The target is the surface antigen BspA-like protein of Brachyspira pilosicoli.

Target sequence: MPKNLKTIESAAFDKLKMEKLIFPDGLETIEGFAFSVCNMKTVVIPDSVTSIGEQAFESCKNLIELKLPNNIKTLETRVFSSCYALKSITIPASVIEIKEFAFYYSTGLESIIFLSTTPPTIGQSDFSGTVLKTIYVPKGSKEQYEKLKSQAGIPDSIEIIEQQQN

Starting nanobody, numbered sequentially along the chain: EVQLQESGGGLVQAGGSLRLSCAASGSVSSDYEMGWYRQAPGKQREVVAVINPGDNPGYVDSVKGRFTISRDNAKNTVYLQMNSLKPEDTAVYYCNVYDPDEGSIREWGKGTLVTVSS

Here is the predicted structure of the unmutated complex.
């Protein structure tokens, strides 16, 4: 990719058979569908990115390592839907909203790590079709996330554990 | 080729119920997601409910608890049971099929109108 690229446009790499992806340092926006149905195993999105469009990584079936930028506020509709190999995800503290179906049918997803002491808004279907077992939250925030669990339709069997990240 | 046929729309009073069905003909894989979308006057088409082959339904929050999606794989048919209807549910409802391995929506139906009067 060009080194000074600021925007990856809609569907730019849709269905591309790409094993390795390196983002330019100045990237600010990944538009919708940009990497839909891609075969990457690792996606490390630079912290310069503040916007990731809907379905941008939908059906990235081989994705196992994912790092989200720490300045993004919204996880858009279906952004990581059908990411079958993704086992865990860390939600940056900047995220205040997770829109519909963000992880819908990500059938390998076992755990979520929230970095904010304040839960984001979450739709009830954001984690439908996952194998979620455990939600990790910052120390002191368990009660707030228990309310979210009930409101988001997350089964009672899923355990919320406070982490000492300190 | 896949063709989709919706039925069950109509006029109903607020608080009422309707059941939509959509039969798919042609080459429909059991691995496809099936779903319902709607388009209200002056708005863009939006997702209402989806169901994947493992019978894992997903709903937009505004219909959760009121609408139920189900599928019959033997008949290649998806259903939407709509209860406690509100005037804001008024829209043309479209069914579709989606192949997550191909990443595109394969086919849309022609839509069925649902009108909810106050």
């Amino acid at each position: 990719m060009p080194k000074n690229l600021k925007t990856i446009e809609s569907a730019a790499f849709d269905k591309l058979k790409m094993e390795k992806l390196i983002f330019p340092d100045g990237l600010e926006t990944i538009e919708g569908f940009a990497f839909s149905v891609c075969n990457m195993k690792t996606v490390v999105i630079p912290d310069s990115v503040t916007s990731i469009g809907e379905q941008a990584f939908e059906s990235c079936k081989n994705l196992i390592e994912l790092k989200l930028p720490n300045n993004i506020k919204t996880l858009e509709t279906r952004v990581f839907s059908s990411c079958y190999a993704l086992k865990s995800i860390t939600i940056p503290a900047s995220v205040i909203e997770i829109k519909e179906f963000a992880f819908y049918y990500s059938t390998g997803l076992e755990s979520i790590i929230f970095l904010s002491t304040t839960p984001p808004t979450i739709g009830q279907s954001d984690f439908s079709g996952t194998v979620l077992k455990t939600i990790y939250v910052p120390k002191g925030s368990k009660e707030q996330y228990e309310k979210l669990k009930s409101q988001a339709g997350i089964p009672d069997s899923i355990e919320i554990i406070e982490q000492q990240q300190n | 080729e896949v063709q989709l046929q919706e039925s069950g729309g109509g006029l109903v009073q607020a608080g009422g119920s309707l059941r939509l069905s959509c039969a798919a003909s042609g080459s429909v894989s059991s691995d496809y997601e099936m779903g319902w979308y709607r388009q209200a006057p002056g708005k863009q088409r939006e997702v209402v409910a989806v169901i994947n082959p493992g019978d894992n339904p997903g709903y937009v929050d505004s219909v959760k608890g009121r609408f139920t999606i189900s599928r019959d794989n033997a008949k290649n048919t998806v259903y939407l049971q709509m209860n406690s209807l509100k005037p804001e549910d008024t829209a043309v409802y479209y069914c579709n099929v989606y192949d997550p391995d191909e990443g595109s929506i394969r086919e849309w139906g022609k839509g069925t109108l649902v009108t909810v009067s106050s």

Every structure and every effect on binding here is computed rather than measured.

## Round 1: Asn52

Problem: What would you expect changing the binder's asparagine 52 to arginine to do to binding, if anything?

Solution: Strengthen it greatly, the prediction says. Like the asparagine, this CDR2 arginine packs against target Tyr104 and Tyr105 and makes a backbone hydrogen bond to Tyr104. It also reaches target Ser82 with a hydrogen bond, while binder Glu102 gains a salt bridge to target Lys15. These gains apparently outweigh the like charge of nearby target Arg78. This design becomes the reference, the best so far, on which the next swap is made.

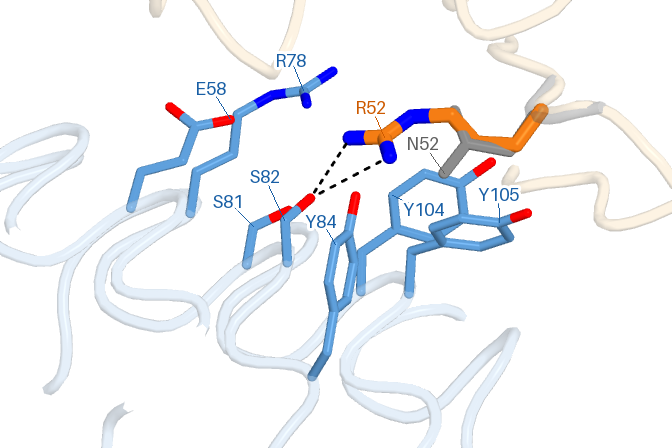
Asparagine 52 to arginine near target Arg78, Ser82, Tyr104 and Tyr105, with the old side chain gray, the new one orange and target residues blue. In every panel, a dashed line is a polar contact in that particular model; some don't hold up in repeat predictions, and the text doesn't count them.

## Round 2: Ser104

Problem: Is the version with serine 104 changed to arginine a better binder than the reference?

Solution: Yes, it is predicted to be better. Neither residue at this CDR3 position keeps a steady hold on the target, and binder Asp61 even loses its packing against target Gln124, so the contacts do not explain the gain. The swap joins the reference.

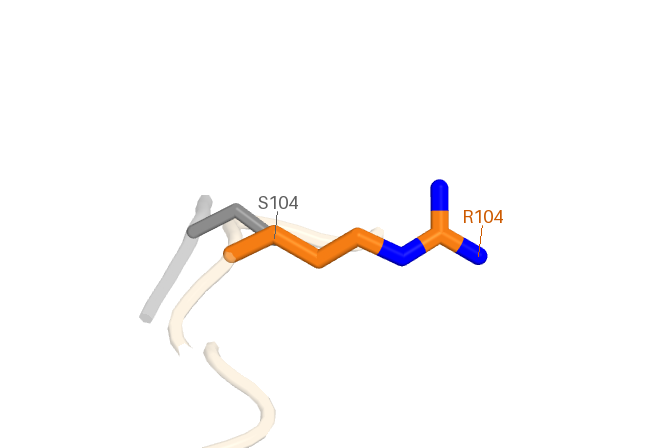
Serine 104 to arginine, with no target residue close enough to draw.

## Round 3: Pro53

Problem: Does proline 53 to glycine strengthen the binder's hold?

Solution: No, predicted binding stays roughly where it was. The CDR2 proline makes a backbone hydrogen bond to target Tyr105, which glycine only grazes. Binder Lys64 gains a hydrogen bond to the backbone of target Gln151, perhaps offsetting that loss. The reference keeps proline.

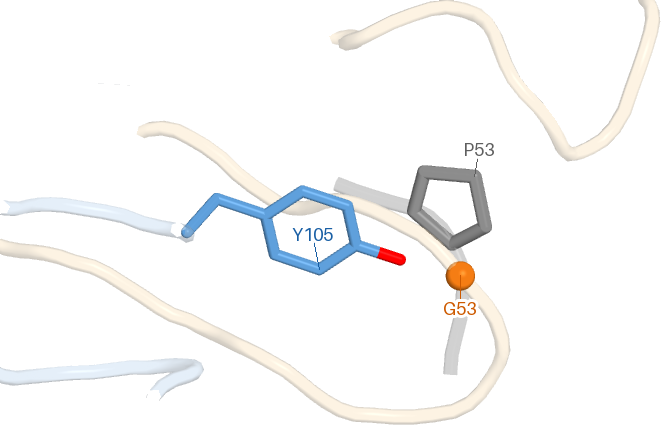
Proline 53 to glycine beside target Tyr105.

## Round 4: Asn56

Problem: Consider asparagine 56 to isoleucine. Does it raise, lower or preserve binding?

Solution: It raises predicted binding. This CDR2 position keeps its backbone hydrogen bond to target Tyr104 and its packing on Tyr105, but stops packing on Gly129. Next door, binder Pro57 gains a backbone hydrogen bond to target Ser128. A compact, branched hydrophobic side chain may suit the tyrosine surface and help seat the loop. Isoleucine is carried forward.

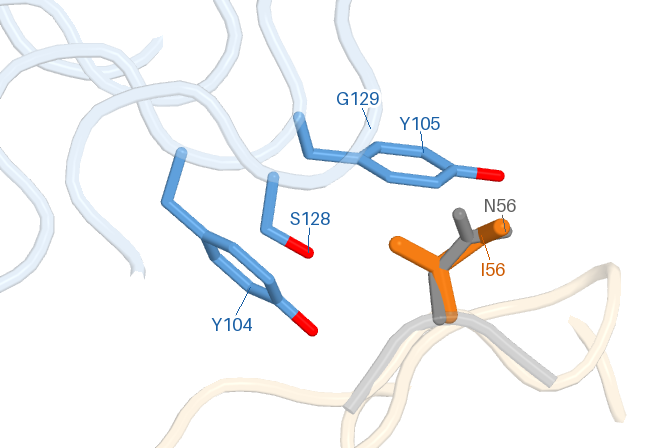
Asparagine 56 to isoleucine near target Tyr104, Tyr105, Ser128 and Gly129.

## Round 5: Glu102

Problem: Is binding better after glutamate 102 to serine, or not?

Solution: It is predicted to be worse. The CDR3 glutamate makes a backbone hydrogen bond to target Lys15, whereas serine loses it and merely brushes target Val37. The negative charge probably helps hold the loop near the lysine. Glutamate stays.

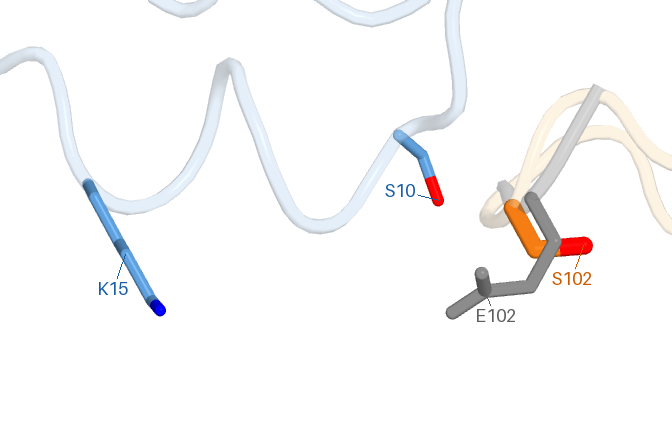
Glutamate 102 to serine near target Ser10 and Lys15.

## Round 6: Glu102

Problem: Evaluate glutamate 102 to arginine: better binder, worse binder or equivalent?

Solution: A far worse binder by prediction, with no reliable placement on the target. The swap puts a positive charge beside target Lys15. Repulsion would explain why reversing the charge costs more than removing it. The swap is dropped.

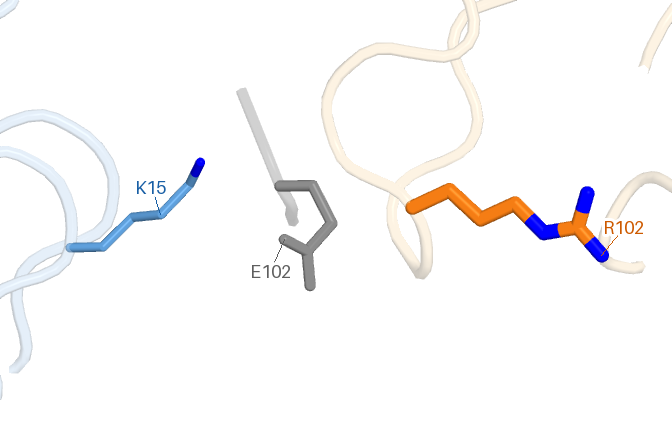
Glutamate 102 to arginine near target Lys15, laid onto the reference's pose.

## Round 7: Ile56

Problem: What should isoleucine 56 to phenylalanine do to the strength of binding?

Solution: Probably weaken it, going by the prediction. Phenylalanine keeps isoleucine's contacts with target Tyr104 and Tyr105 and adds packing on Gly129, while binder Asp101 gains a hydrogen bond to target Tyr84. The contacts leave the decline unexplained, though the ring may fit less comfortably. Isoleucine remains.

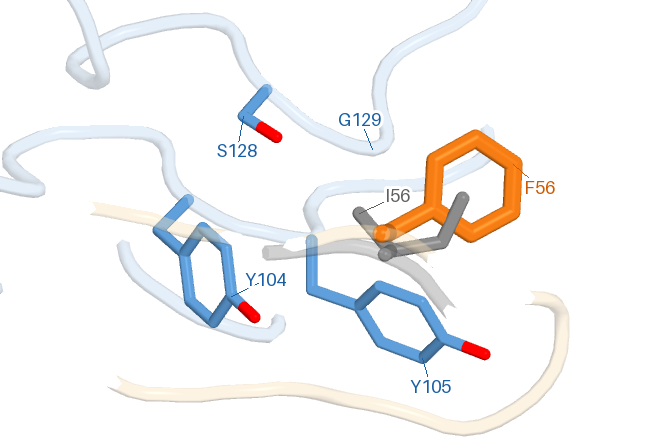
Isoleucine 56 to phenylalanine near target Tyr104, Tyr105 and Gly129.

## Round 8: Gly58

Problem: Does the version with glycine 58 changed to methionine outdo the reference?

Solution: No, it is predicted to be a much poorer binder. The CDR2 glycine lies in faint contact with target Phe101, Tyr104 and Ser125, and with methionine no dependable complex emerges. There may be no room for a long side chain. Glycine is retained.

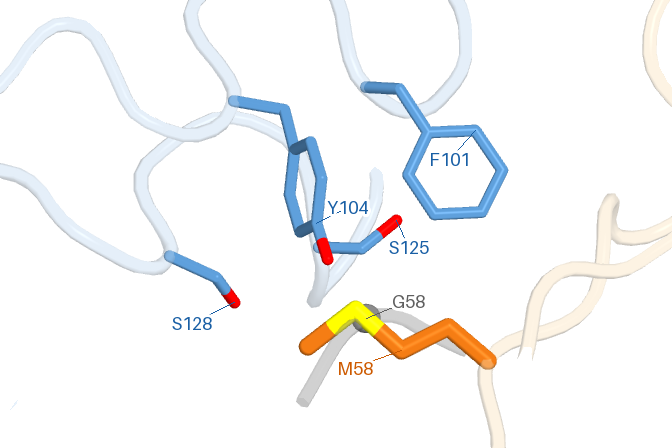
Glycine 58 to methionine near target Phe101, Tyr104 and Ser125.

## Round 9: Gly58

Problem: Does glycine 58 to leucine tighten the binder's grip?

Solution: No, predicted binding gets much weaker, and the binder's position is again uncertain. Branched leucine fares like flexible methionine, although both could in principle pack on target Phe101 and Tyr104. Glycine's small size or backbone freedom seems to matter more, and it stays.

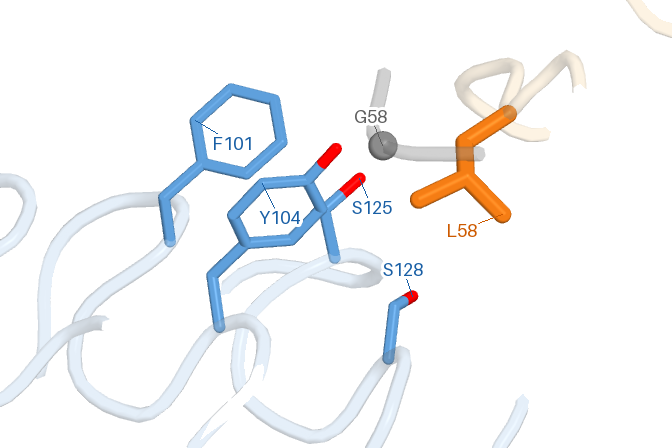
Glycine 58 to leucine near target Phe101, Tyr104 and Ser125.

## Round 10: Arg52

Problem: Take arginine 52 to tyrosine. Does binding rise, fall or hold?

Solution: It falls steeply in the prediction, which offers no trustworthy pose. Arginine threads past target Tyr104 and Tyr105 to bond with Ser82, a path that a broad, rigid ring probably cannot follow. The reference is unchanged.

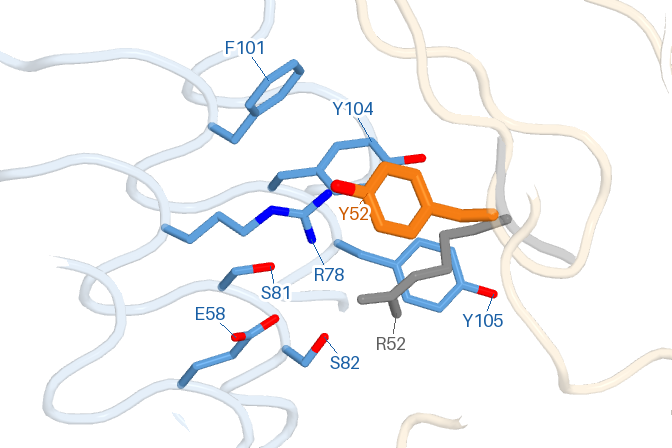
Arginine 52 to tyrosine near target Ser82, Tyr104 and Tyr105, laid onto the reference's pose.

## Round 11: Arg52

Problem: After arginine 52 to serine, is binding better or not?

Solution: Not better: it is computed to be worse. Serine keeps the contacts with target Tyr104 and Tyr105 but loses the hydrogen bond to Ser82, and binder Pro57 lets go of target Ser128. Like the original asparagine, serine seems to fit but lack reach, even though it avoids the charge conflict with target Arg78. Arginine stays.

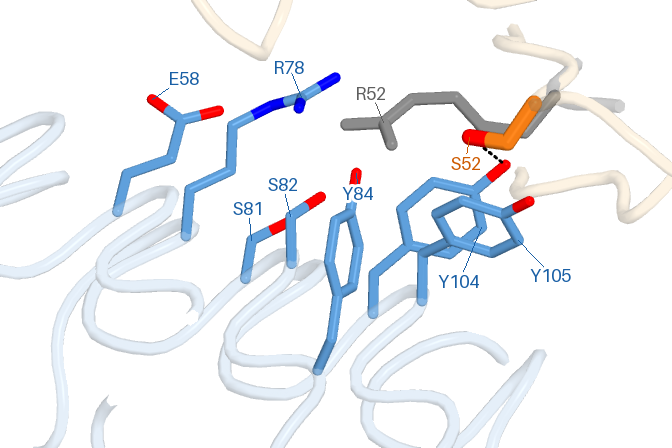
Arginine 52 to serine near target Arg78, Ser82, Tyr104 and Tyr105.

## Round 12: Glu33

Problem: Judge glutamate 33 to aspartate: better, worse or equivalent?

Solution: Far worse by prediction, and the binder finds no settled position. The CDR1 glutamate forms a salt bridge with target Arg78. Aspartate has the same charge but is one carbon shorter, which suggests that this pairing depends on length. Glutamate is kept.

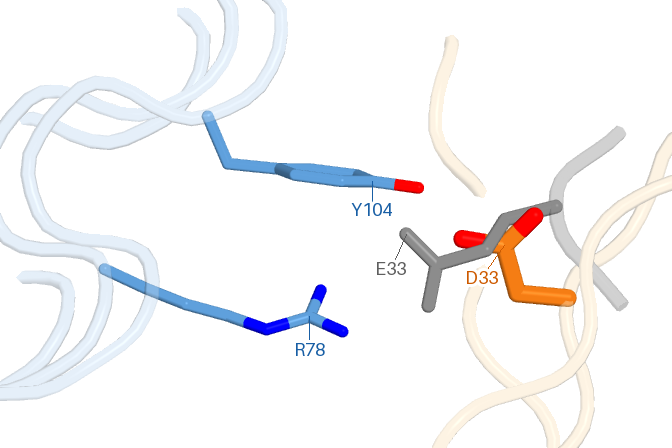
Glutamate 33 to aspartate near target Arg78 and Tyr104.

## Round 13: Pro100

Problem: What effect, if any, would you expect from proline 100 to isoleucine?

Solution: Much weaker binding is predicted. The backbone hydrogen bond from this CDR3 position to target Ser59 survives, and binder Arg52 gains a salt bridge with target Glu58, so the contacts do not account for the drop. Proline's rigid ring may help shape the loop. The swap is not adopted.

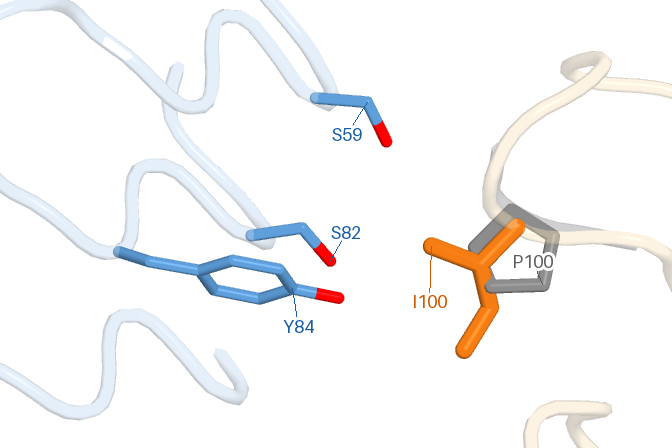
Proline 100 to isoleucine near target Ser59, Ser82 and Tyr84.

## Round 14: Arg52

Problem: Would the binder with arginine 52 changed to phenylalanine be better than the reference?

Solution: No, it is modelled as far poorer, without a convincing bound arrangement. Phenylalanine's side chain cannot hydrogen-bond to target Ser82. Yet serine also loses that bond at smaller cost, so ring bulk, shared with tyrosine, is the likelier culprit. Arginine remains.

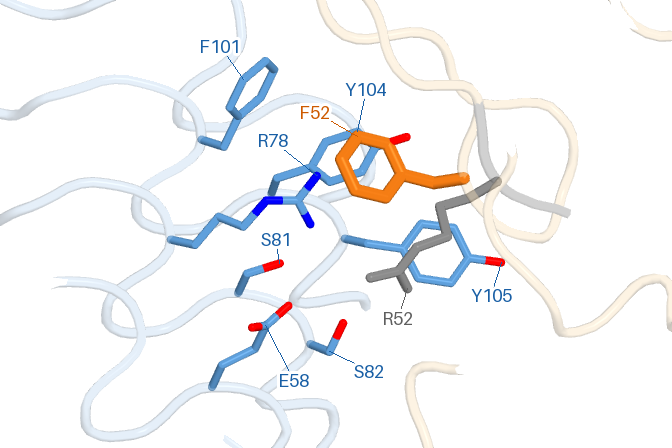
Arginine 52 to phenylalanine near target Ser82, Tyr104 and Tyr105, laid onto the reference's pose.

## Round 15: Tyr98

Problem: Does tyrosine 98 to leucine strengthen the hold on the target?

Solution: No, the predicted hold weakens sharply. The CDR3 tyrosine both packs against target Glu58 and hydrogen-bonds to it. Leucine, shorter and lacking a hydroxyl, only skims target Glu58 and Arg78. This charged patch appears to want reach and a polar tip. Tyrosine is retained.

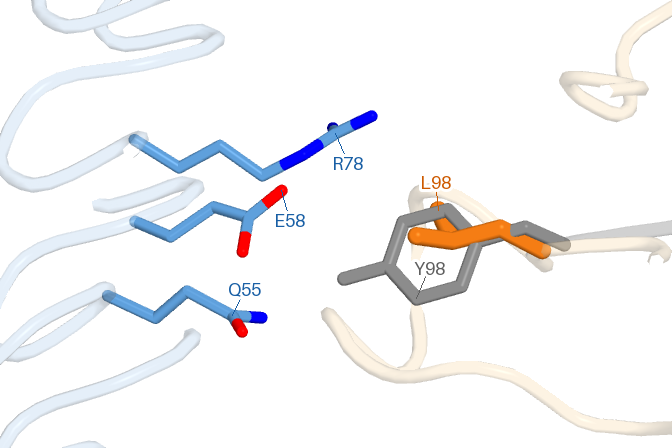
Tyrosine 98 to leucine near target Gln55, Glu58 and Arg78.

## Round 16: Val50

Problem: Consider valine 50 to tyrosine. Is binding raised, lowered or preserved?

Solution: Lowered greatly, according to the prediction, with the binder's placement left in doubt. The CDR2 valine packs against target Tyr104, and a much larger side chain probably crowds that close fit. Valine stays.

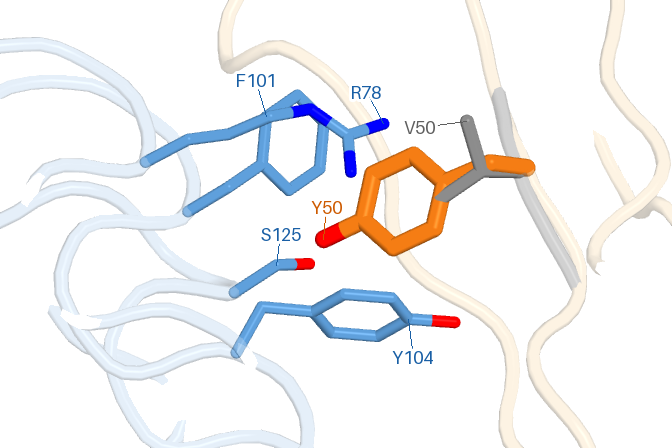
Valine 50 to tyrosine near target Phe101 and Tyr104, laid onto the reference's pose.

## Round 17: Asp101

Problem: Is binding any better after aspartate 101 to glutamate?

Solution: No, it is predicted to be far worse. The CDR3 aspartate lightly touches target Val37 and Tyr84, while glutamate grazes target Lys61 instead. The binder shifts, and its Val60 loses packing on target Glu100. The extra length may disturb the seating, though such faint contacts explain little. Aspartate is kept.

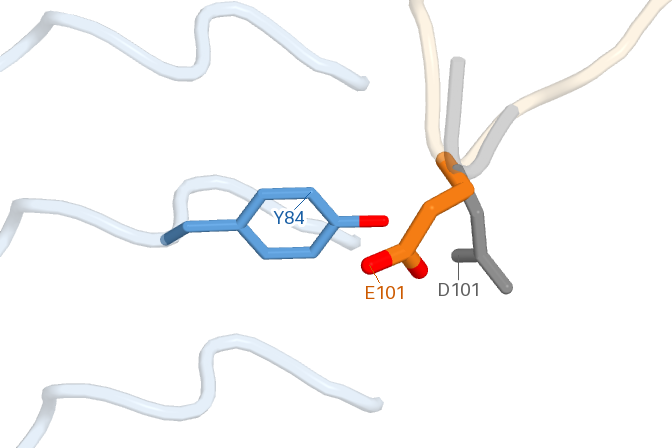
Aspartate 101 to glutamate near target Tyr84, with the reference laid onto the new pose.

## Round 18: Val50

Problem: Evaluate valine 50 to aspartate: a better, worse or equivalent binder?

Solution: A far worse one by prediction, with no credible pose. Aspartate is close to valine in size, but burying a charge against target Tyr104 is probably costly. Together with the tyrosine result, this suggests a need for something both small and nonpolar. The reference stands.

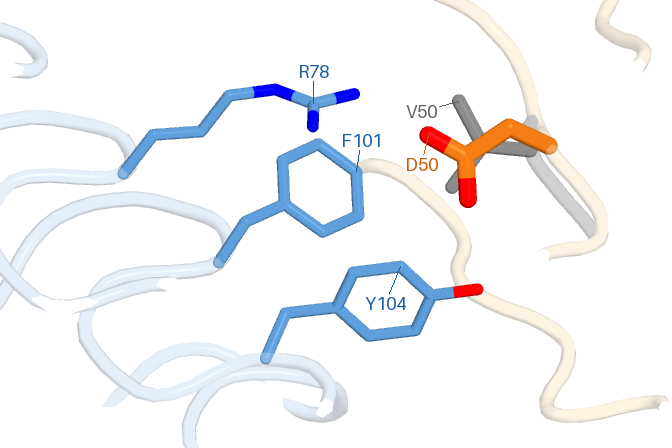
Valine 50 to aspartate near target Arg78, Phe101 and Tyr104, laid onto the reference's pose.

## What the target wants

The best design carries asparagine 52 to arginine, asparagine 56 to isoleucine and serine 104 to arginine. It is predicted to bind far better than the start, with a confidently modelled interface.

Its sequence: EVQLQESGGGLVQAGGSLRLSCAASGSVSSDYEMGWYRQAPGKQREVVAVIRPGDIPGYVDSVKGRFTISRDNAKNTVYLQMNSLKPEDTAVYYCNVYDPDEGRIREWGKGTLVTVSS

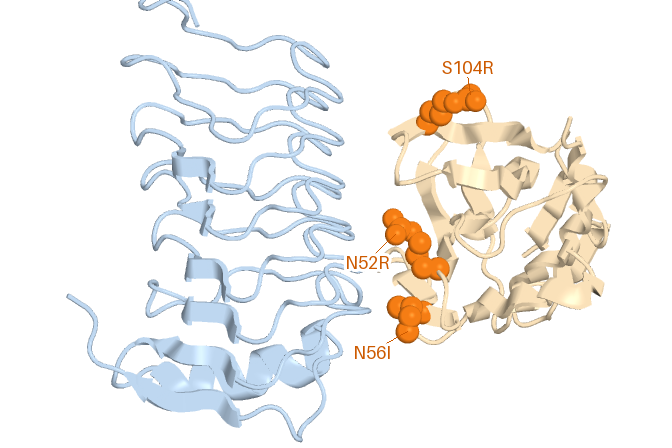
The final complex, with the target pale blue, the binder pale orange and the side chains that differ from the start as orange spheres.

The predictions favor a closely fitted CDR2 against the target's aromatic patch of Phe101, Tyr104 and Tyr105. On the binder, that means small, nonpolar valine at 50, long, flexible arginine at 52 reaching target Ser82, compact hydrophobic isoleucine at 56, and glycine at 58. Position 53 tolerates proline or glycine.

Around this patch, they favor binder Glu33 paired with target Arg78, binder Tyr98 bonded to target Glu58, and acidic binder Glu102 near target Lys15. CDR3 also prefers proline at 100, aspartate at 101 and arginine at 104, for less evident reasons. Binder framework residues Val47, Val60, Asp61 and Lys64 add contacts around target Phe101 and Gln124, but were never varied.

The changes to avoid, on these predictions, are aromatic rings at binder positions 50, 52 and 56, bulk at 58, an acid at 50, leucine at 98 and a positive charge at 102. Even exchanging glutamate and aspartate at 33 or 101 is predicted to cost heavily, so length needs as much care as charge.